# Side-chain swaps in a nanobody against a Nocardia MarR family regulator

The target is a MarR family transcriptional regulator from Nocardia.

Target sequence: MAFTESEAKVLGALSNLDPTEALAVRQLCRATRLPETSIHRALLRLSRTGLAMGTLQGPARWRCTNRGRLAITRPVYREYAGTRP

Starting nanobody, numbered sequentially rather than by an antibody scheme: QVQLVESGGGLVQVGGSLRLSCVVSGSDIDYGILGWYRQAPGKRREMVADISRGFPPEYAGSVKGRFTISRDNAKKTSYLQMNNVKPEDTGVYYCRLLLYRAYWGQGTQVTVSS

Here is the predicted structure of the unmutated complex.
Amino acid sequence: MAFTESEAKVLGALSNLDPTEALAVRQLCRATRLPETSIHRALLRLSRTGLAMGTLQGPARWRCTNRGRLAITRPVYREYAGTRP
Amino acid sequence: QVQLVESGGGLVQVGGSLRLSCVVSGSDIDYGILGWYRQAPGKRREMVADISRGFPPEYAGSVKGRFTISRDNAKKTSYLQMNNVKPEDTGVYYCRLLLYRAYWGQGTQVTVSS
Repeated sequence: MAFTESEAKVLGALSNLDPTEALAVRQLCRATRLPETSIHRALLRLSRTGLAMGTLQGPARWRCTNRGRLAITRPVYREYAGTRP
Repeated sequence: QVQLVESGGGLVQVGGSLRLSCVVSGSDIDYGILGWYRQAPGKRREMVADISRGFPPEYAGSVKGRFTISRDNAKKTSYLQMNNVKPEDTGVYYCRLLLYRAYWGQGTQVTVSS
């Protein structure tokens, strides 16, 4: 099943983080330019499918899982891959 | 197209200061997460600092208290003020703009001489 645009944007942002980084929901809103409700909905679906997970420290922060990183590397999602130095 | 160009790198003596700049074109910087990363030879790239609207800047522990990240939205520029530099600060410094994907600059070399 293909990702919705919101899911692809959220997973794209998370998959471009360094391994130790995690983002708060409001940071995801700014990075993706999506409203908070869309972020919550996307994270719920990505979390249920094992592609993203929340942290336990302080306000909830989110990161991409290994499965999520692999899922976003499919050619159809090429626009969500970052540039590399 | 979004482009990031770093400048301000060079040779600096231990204990000295240096200011790096990153000019962004092709996007505003009011949204997204601006950051600075560095990579020493033979090591993985590591986060140095990031800043996003509505949040305090975050820093790697090794630079906290010595480096300051800031932004100037009118100039579409991110800055990294490096004070009291140490030999371990030597490396290539990259700026990043994180949107739904990451955009990276090509990097600027910082060399700390003793």

All structures and outcomes here are computed rather than measured, with each change judged by its effect on the predicted interface.

## 1. G32Y and Y100W

With G32Y and Y100W together, predicted engagement of the target wanes sharply. In the baseline, the best design so far and at this point the starting nanobody, G32 of CDR1 only grazes target R30. Y100 of CDR3 rests against target K9 and Y80 and shares a backbone hydrogen bond with target A13.

The variant cannot be placed on the target with confidence. Both swaps add bulk, so crowding is plausible, but either could be responsible.

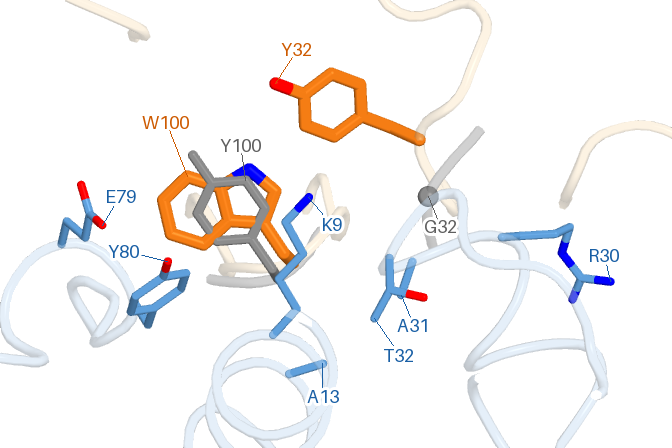
Close-up of Y100W and G32Y near target K9, A13, R30, A31 and Y80, with old side chains in gray, new ones in orange and target residues in blue. Throughout, dashed lines are the polar contacts of just the one model drawn; the discussion ignores those that don't recur across predictions.

## 2. Y31W and L99W

The variant combining Y31W and L99W is classed as neutral for predicted affinity. In CDR1, Y31 lies against target R33, and W31 reaches target R30 as well. In CDR3, L99 only brushes target A13 and A31, whereas W99 covers target A31, T32 and R33. Binder S52 also meets target R30, and binder L98 meets target A13 and A31.

Broad indole rings suit the flat faces of arginines, yet the added contact brings no clear benefit. The swaps could be individually neutral or could offset each other, and neither is kept.

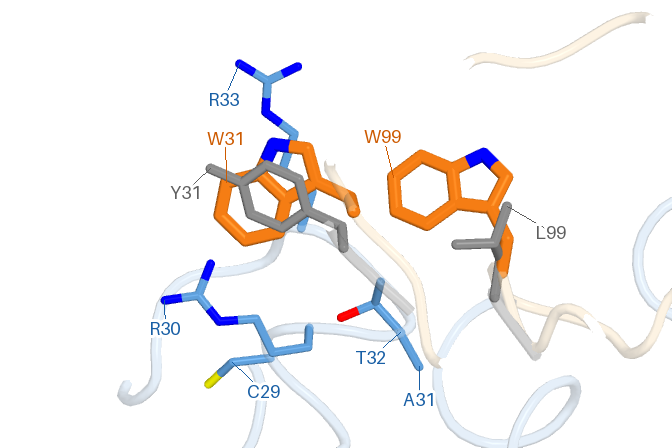
Close-up of Y31W and L99W with target C29, R30, A31, T32 and R33.

## 3. R101Y

As for R101Y, the binder is predicted to end up binding far worse. R101 in CDR3 donates hydrogen bonds to the backbone of target E79 and A81 and lies along target Y80 and A81. With tyrosine, no reliable complex emerges.

The site is where a target helix gives way to a loop, an arrangement that often exposes carbonyl oxygens. A rigid, neutral ring probably cannot serve these as a flexible, positive arginine does. The baseline stands.

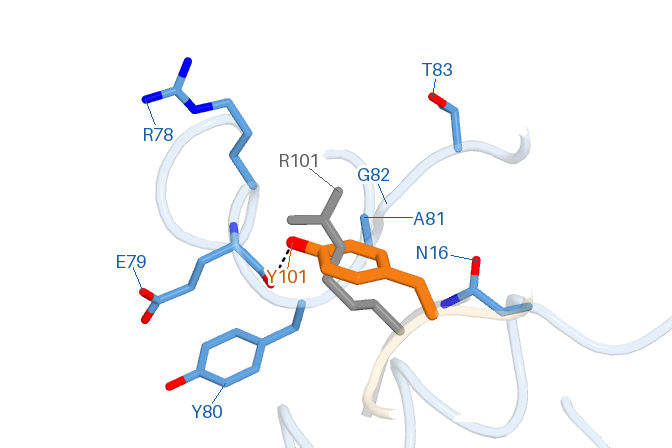
Close-up of R101Y with target N16 and the stretch from R78 to T83.

## 4. A102P

Modelled engagement by the A102P variant falls steeply. A102 in CDR3 sits against target N16, and its backbone hydrogen-bonds to both N16 and the backbone of target T83. The proline variant has no dependable binding mode.

Proline removes the backbone NH, restricts the chain and takes up more room than alanine. Any of these could disturb a residue whose main chain lies so close to the target, and the swap is dropped.

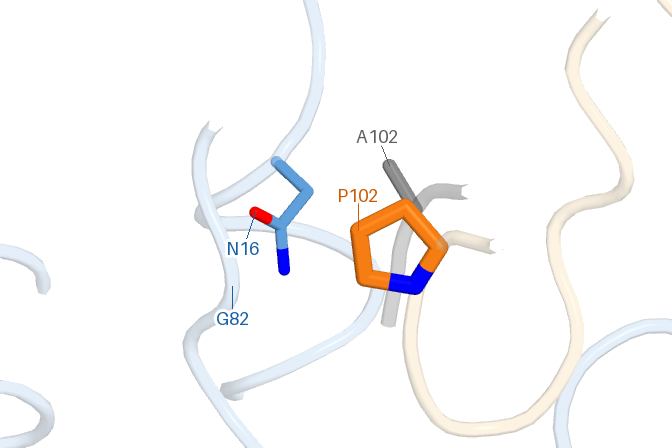
Close-up of A102P with target N16 and G82.

## 5. R96M

The R96M swap is classed as strongly reducing predicted affinity. R96, at the base of CDR3, forms a salt bridge with E21 in a target loop. Methionine preserves much of the length but none of the charge, and the complex is no longer confidently modelled.

Binder D50 also lies near target E21, so the arginine may both anchor that carboxylate and offset the repulsion between the acids. R96 stays.

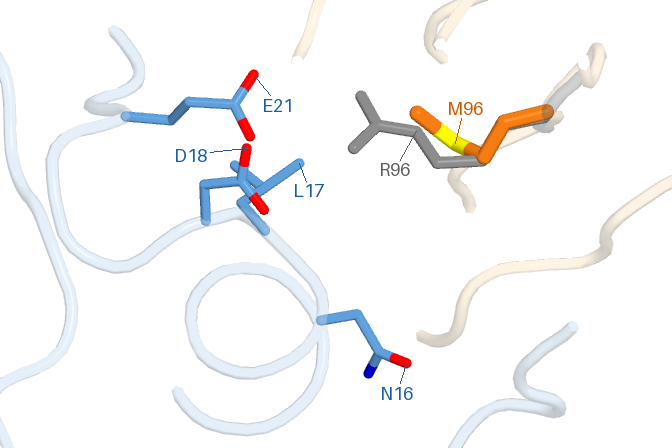
Close-up of R96M with target N16, L17, D18 and E21.

## 6. R101T and A102L

With R101T and A102L, the binder is expected to bind much less well, and no trustworthy pose is found. Threonine is probably too short to reproduce the hydrogen bonds from R101 to the target backbone at E79 and A81. Leucine adds a branched side chain where A102 fits against target N16.

Either change in CDR3 could account for the loss. The pair does not separate them, and both are discarded.

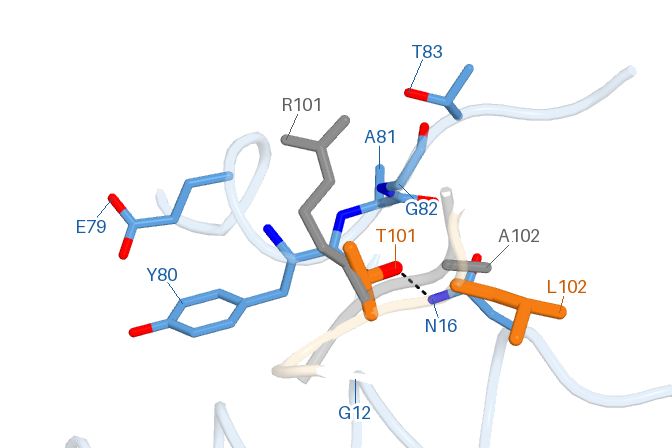
Close-up of R101T and A102L with target G12, N16 and E79 through T83.

## 7. A102E

Predicted engagement drops heavily in the A102E variant, which finds no convincing position on the target. Unlike proline, glutamate retains the backbone NH, so loss of that donor cannot be the whole explanation for this position's sensitivity.

A longer, charged side chain may simply not fit while the binder backbone stays close to target N16 and T83. Alanine is retained.

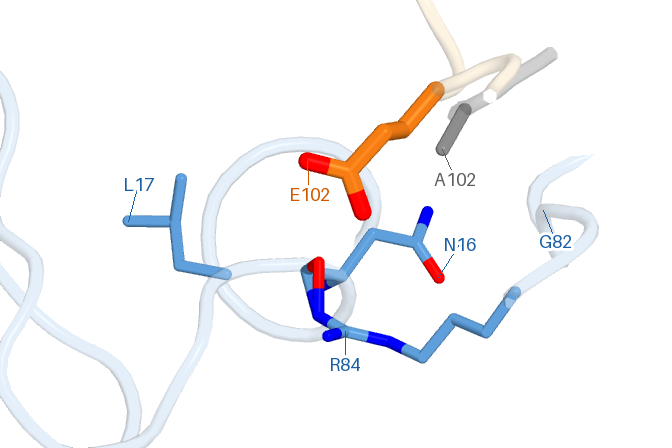
Close-up of A102E with target N16, L17, G82 and R84.

## 8. A102H

The A102H variant falls in the class of large predicted affinity losses. The snug contact of alanine with target N16 gives way to a complex too uncertain to interpret.

Histidine can form hydrogen bonds and is largely uncharged, yet it fares as poorly as glutamate and proline. All are larger than alanine, which makes limited space the simplest shared explanation. The baseline is unchanged.

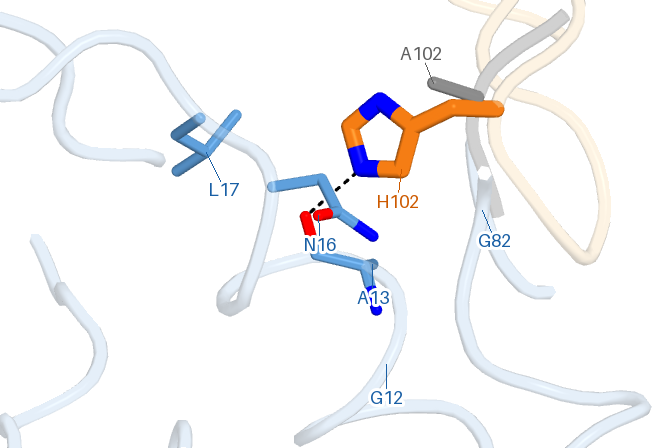
Close-up of A102H with target G12, A13, N16, L17 and G82.

## 9. G54D and R101I

As for G54D with R101I, computed binding ends up far weaker. G54 in CDR2 makes only glancing contact with target R30, while R101 in CDR3 bonds to the target backbone at E79 and A81. The variant yields no credible pose.

Aspartate might complement R30, but replacing glycine can strain a turn, and the isoleucine side chain cannot donate hydrogen bonds. The effect of G54D alone remains unknown, and neither swap is kept.

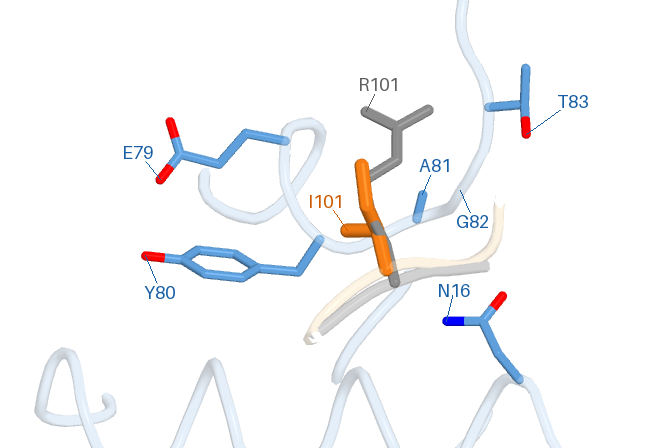
Close-up of R101I with target N16 and E79 through T83.

## 10. R53E

Engagement of the target by the R53E variant is predicted to intensify. R53 in CDR2 presses against target R30 and hydrogen-bonds to it through the backbone, but this holds positive charges close together. E53 keeps the packing without the repulsion, although the backbone bond is lost. Elsewhere, the backbone of binder D30 bonds to target R30, and framework R45 meets target P85.

No salt bridge appears at E53, so relief of the charge conflict is the likelier source of the gain. R53E enters the baseline.

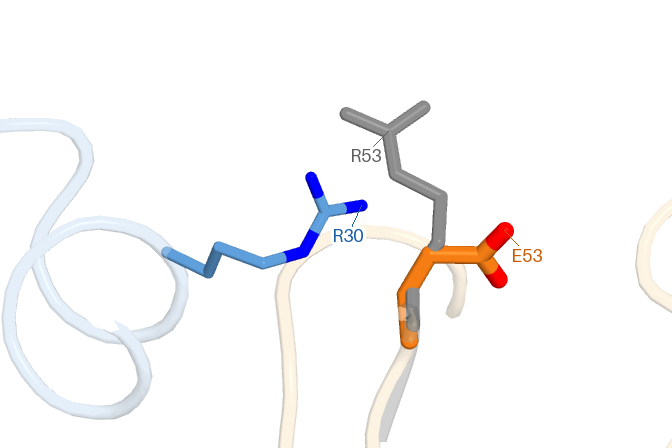
Close-up of R53E with target R30.

## 11. R96Y

On the new baseline, R96Y is classed as severely reducing predicted affinity. The swap removes the salt bridge from CDR3 to target E21, and the binder's placement becomes unreliable.

Tyrosine could in principle donate a hydrogen bond to a carboxylate, but it does no better here than methionine. Together these variants suggest that the site needs the positive charge, and R96 is retained.

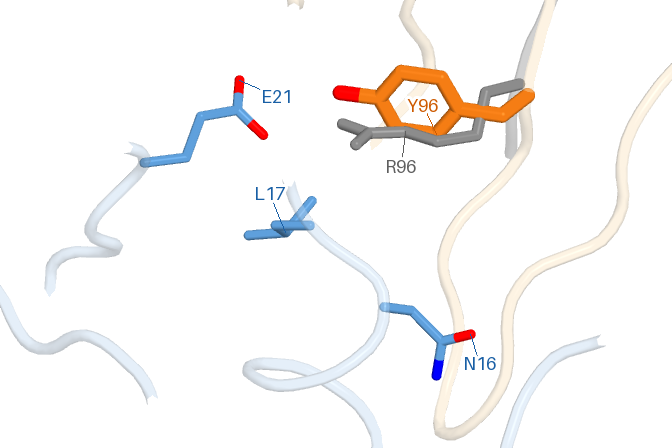
Close-up of R96Y with target N16, L17 and E21.

## 12. I33T and F55M

With I33T and F55M, the binder ends up with much poorer predicted binding. I33 in CDR1 rests on target L23 and Q27, and F55 in CDR2 lies against target R26 and Q27. The variant has no well-defined pose.

Threonine makes one contact smaller and more polar, while methionine makes the other more flexible. Nonpolar cover around target Q27 may suffer, although the responsible swap cannot be identified. Both are rejected.

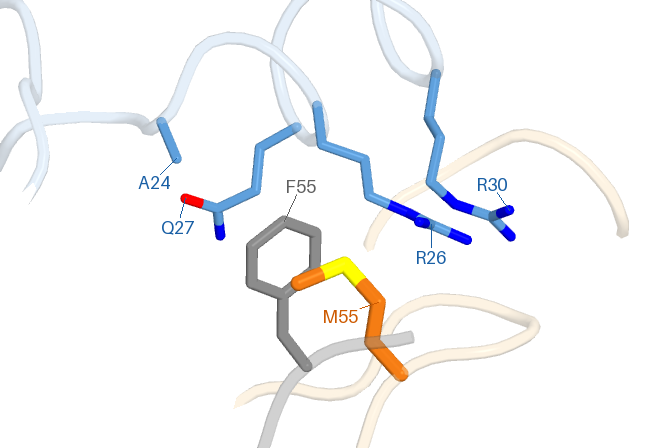
Close-up of F55M with target A24, R26, Q27 and R30.

## 13. Y100P

In the Y100P variant, modelled engagement strengthens. Y100 in CDR3 contacts target K9 and Y80 and has a backbone hydrogen bond with target A13. P100 gives up K9 and that bond, but settles against A13 and Y80 and hydrogen-bonds through its backbone to target N16.

The surrounding contacts also shift. Binder I33, L98 and L99 all come to rest on target A31. Binder A102 loses its hydrogen bond to target N16, binder S52 loses one to target Q27, and binder R45 leaves target P85.

A compact, rigid residue may let CDR3 seat more closely, a reading consistent with the poor result for the pair containing Y100W. Y100P joins R53E in the baseline.

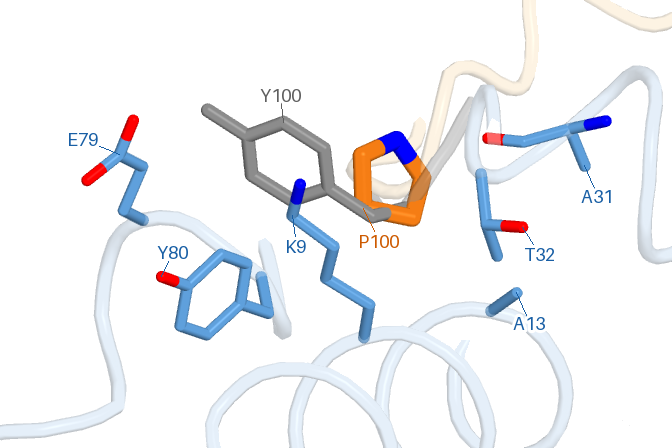
Close-up of Y100P with target K9, A13, A31, T32, E79 and Y80.

## 14. L99W

Made alone, L99W is classed as a large loss of predicted affinity. W99 touches target A31 and R33, just as L99 now does, and binder L98 gains contact with target A13. However, neighboring P100 loses both its hydrogen bond to target N16 and its contact with target Y80.

The larger ring appears to unseat the proline. The same swap was tolerated alongside Y31W, before R53E and Y100P were present, so its cost probably depends on the surrounding sequence. L99 stays.

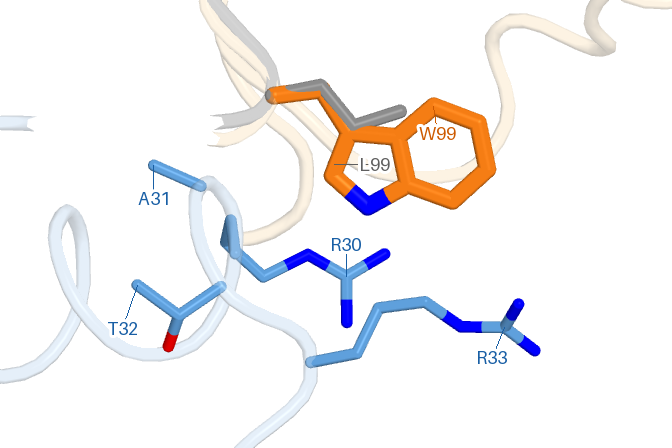
Close-up of L99W with target R30, A31, T32 and R33.

## 15. R101E

As for R101E, the binder is expected to end up binding far more weakly. In the current baseline, R101 lies along target E79, Y80, A81 and G82. E101 loses E79 while keeping the rest, and binder L99 pulls away from target A31 and R33.

New contacts do not compensate: binder L98 meets target A13, P100 meets target T32, and A102 forms a backbone hydrogen bond with target T83. A negative charge probably suits neither E79 nor the nearby carbonyl oxygens, and the swap is discarded.

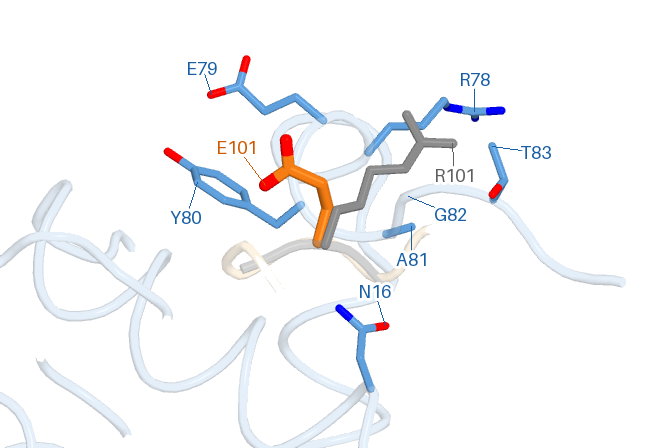
Close-up of R101E with target N16 and R78 through T83.

## 16. S27D

Predicted engagement by the S27D variant persists essentially unchanged. S27 in CDR1 sits at the rim of the interface, only skimming target R33, and D27 makes no consistent contact with the target.

An acid near an arginine might be expected to help, but exposed side chains often remain solvated rather than pairing. The baseline keeps serine.

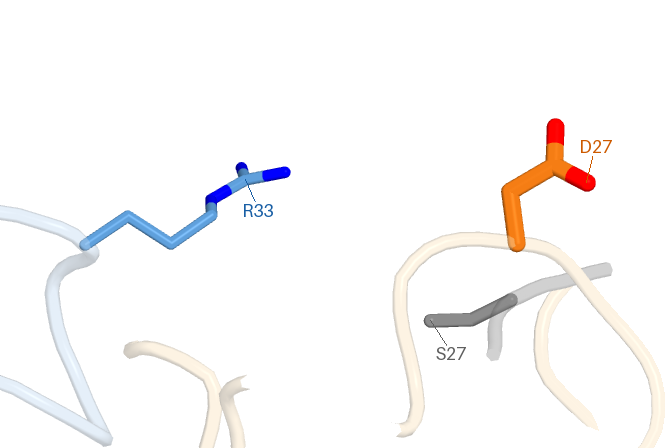
Close-up of S27D with target R33.

## 17. R101N

The R101N swap is classed as reducing predicted affinity. Asparagine hydrogen-bonds to the backbone of target E79 and still touches target Y80, but lacks arginine's contact with target A81 and G82. Binder P100 also loses its contact with Y80.

The loss is milder than with the other replacements here, perhaps because the amide reproduces some of arginine's hydrogen bonding. It supplies neither the reach nor the charge, and R101 remains.

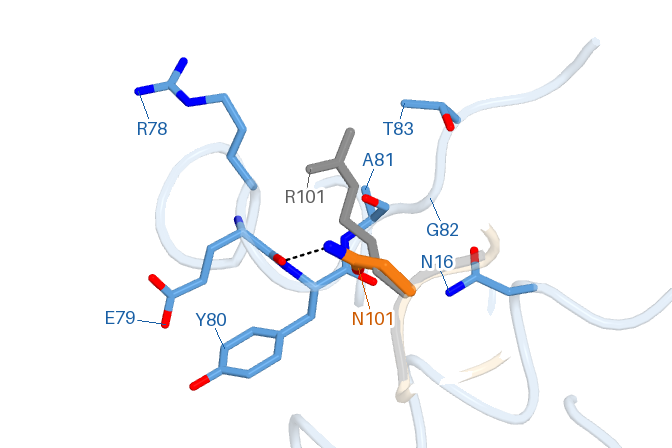
Close-up of R101N with target N16 and R78 through T83.

## 18. E58N

With E58N, the binder is predicted to bind about as well as before. E58 in CDR2 forms a salt bridge with R61 in a target loop, whereas N58 only brushes target Q27.

This ion pair seems to contribute little, unlike that between binder R96 and target E21. Greater exposure to solvent could explain the difference, but the contacts do not establish this. The swap is not carried forward.

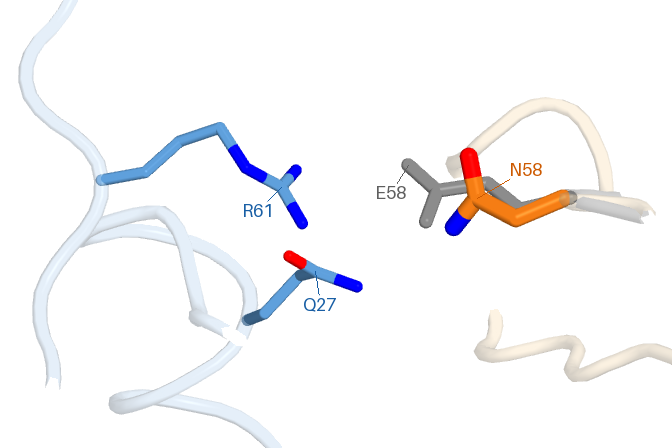
Close-up of E58N with target Q27 and R61.

## 19. Y31W and F55I

With Y31W and F55I together, computed engagement of the target increases. W31 in CDR1 lies against target R30 and R33, as Y31 does in this baseline. I55 in CDR2 likewise keeps the contacts of F55 with target R26 and Q27. Elsewhere, framework R45 no longer sits near the like-charged target R84.

The contacts do not clearly explain the gain. The indole may cover the arginines more fully, isoleucine may fit the helix better, or the reduced repulsion may help. Neither swap is tested alone, so they share the credit and both are kept.

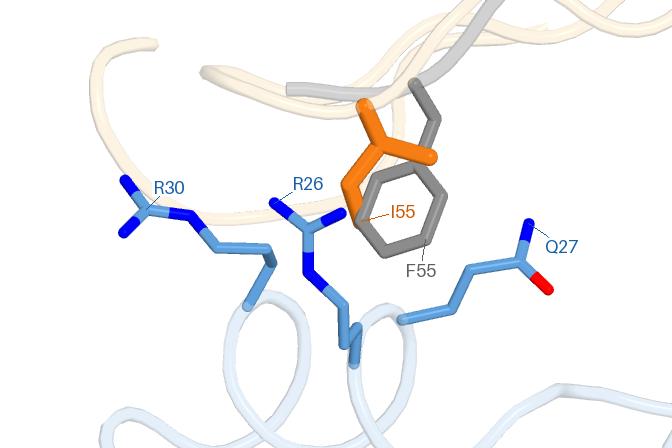
Close-up of F55I with target R26, Q27 and R30.

## The best design

The best design carries Y31W, R53E, F55I and Y100P. Its interface is modelled with confidence, and it is predicted to bind far better than the starting nanobody.

Final sequence: QVQLVESGGGLVQVGGSLRLSCVVSGSDIDWGILGWYRQAPGKRREMVADISEGIPPEYAGSVKGRFTISRDNAKKTSYLQMNNVKPEDTGVYYCRLLLPRAYWGQGTQVTVSS

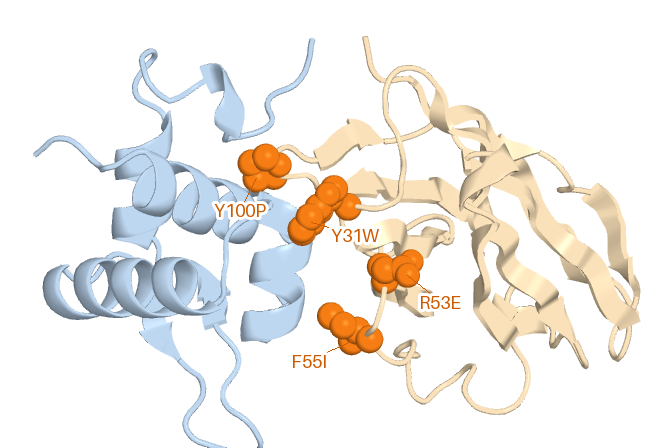
The whole final complex, with the target in pale blue, the binder in pale orange and side chains that differ from the start as orange spheres.

## What the predictions favor

The clearest requirements lie in CDR3. The predictions favor arginine at binder position 96, paired with target E21, and arginine at 101, lying along target E79 to G82. They also favor compact residues beside target A13 and N16, namely proline at 100 and alanine at 102. With that proline in place, leucine is preferred to tryptophan at 99.

Against the target's basic patch of R26, R30 and R33, the predictions favor glutamate over arginine at binder 53, and W31 together with I55. Binder I33 retains nonpolar contact with target L23, Q27 and A31, although it is never varied alone. Framework Y37 and R45 bond to target E21 and D18, respectively, but their importance is untested. Binder positions 27 and 58 appear tolerant.

The changes to avoid are removing either CDR3 arginine, enlarging position 102, crowding P100 and placing a positive side chain against target R30. Additional contacts alone do not reliably improve predicted binding.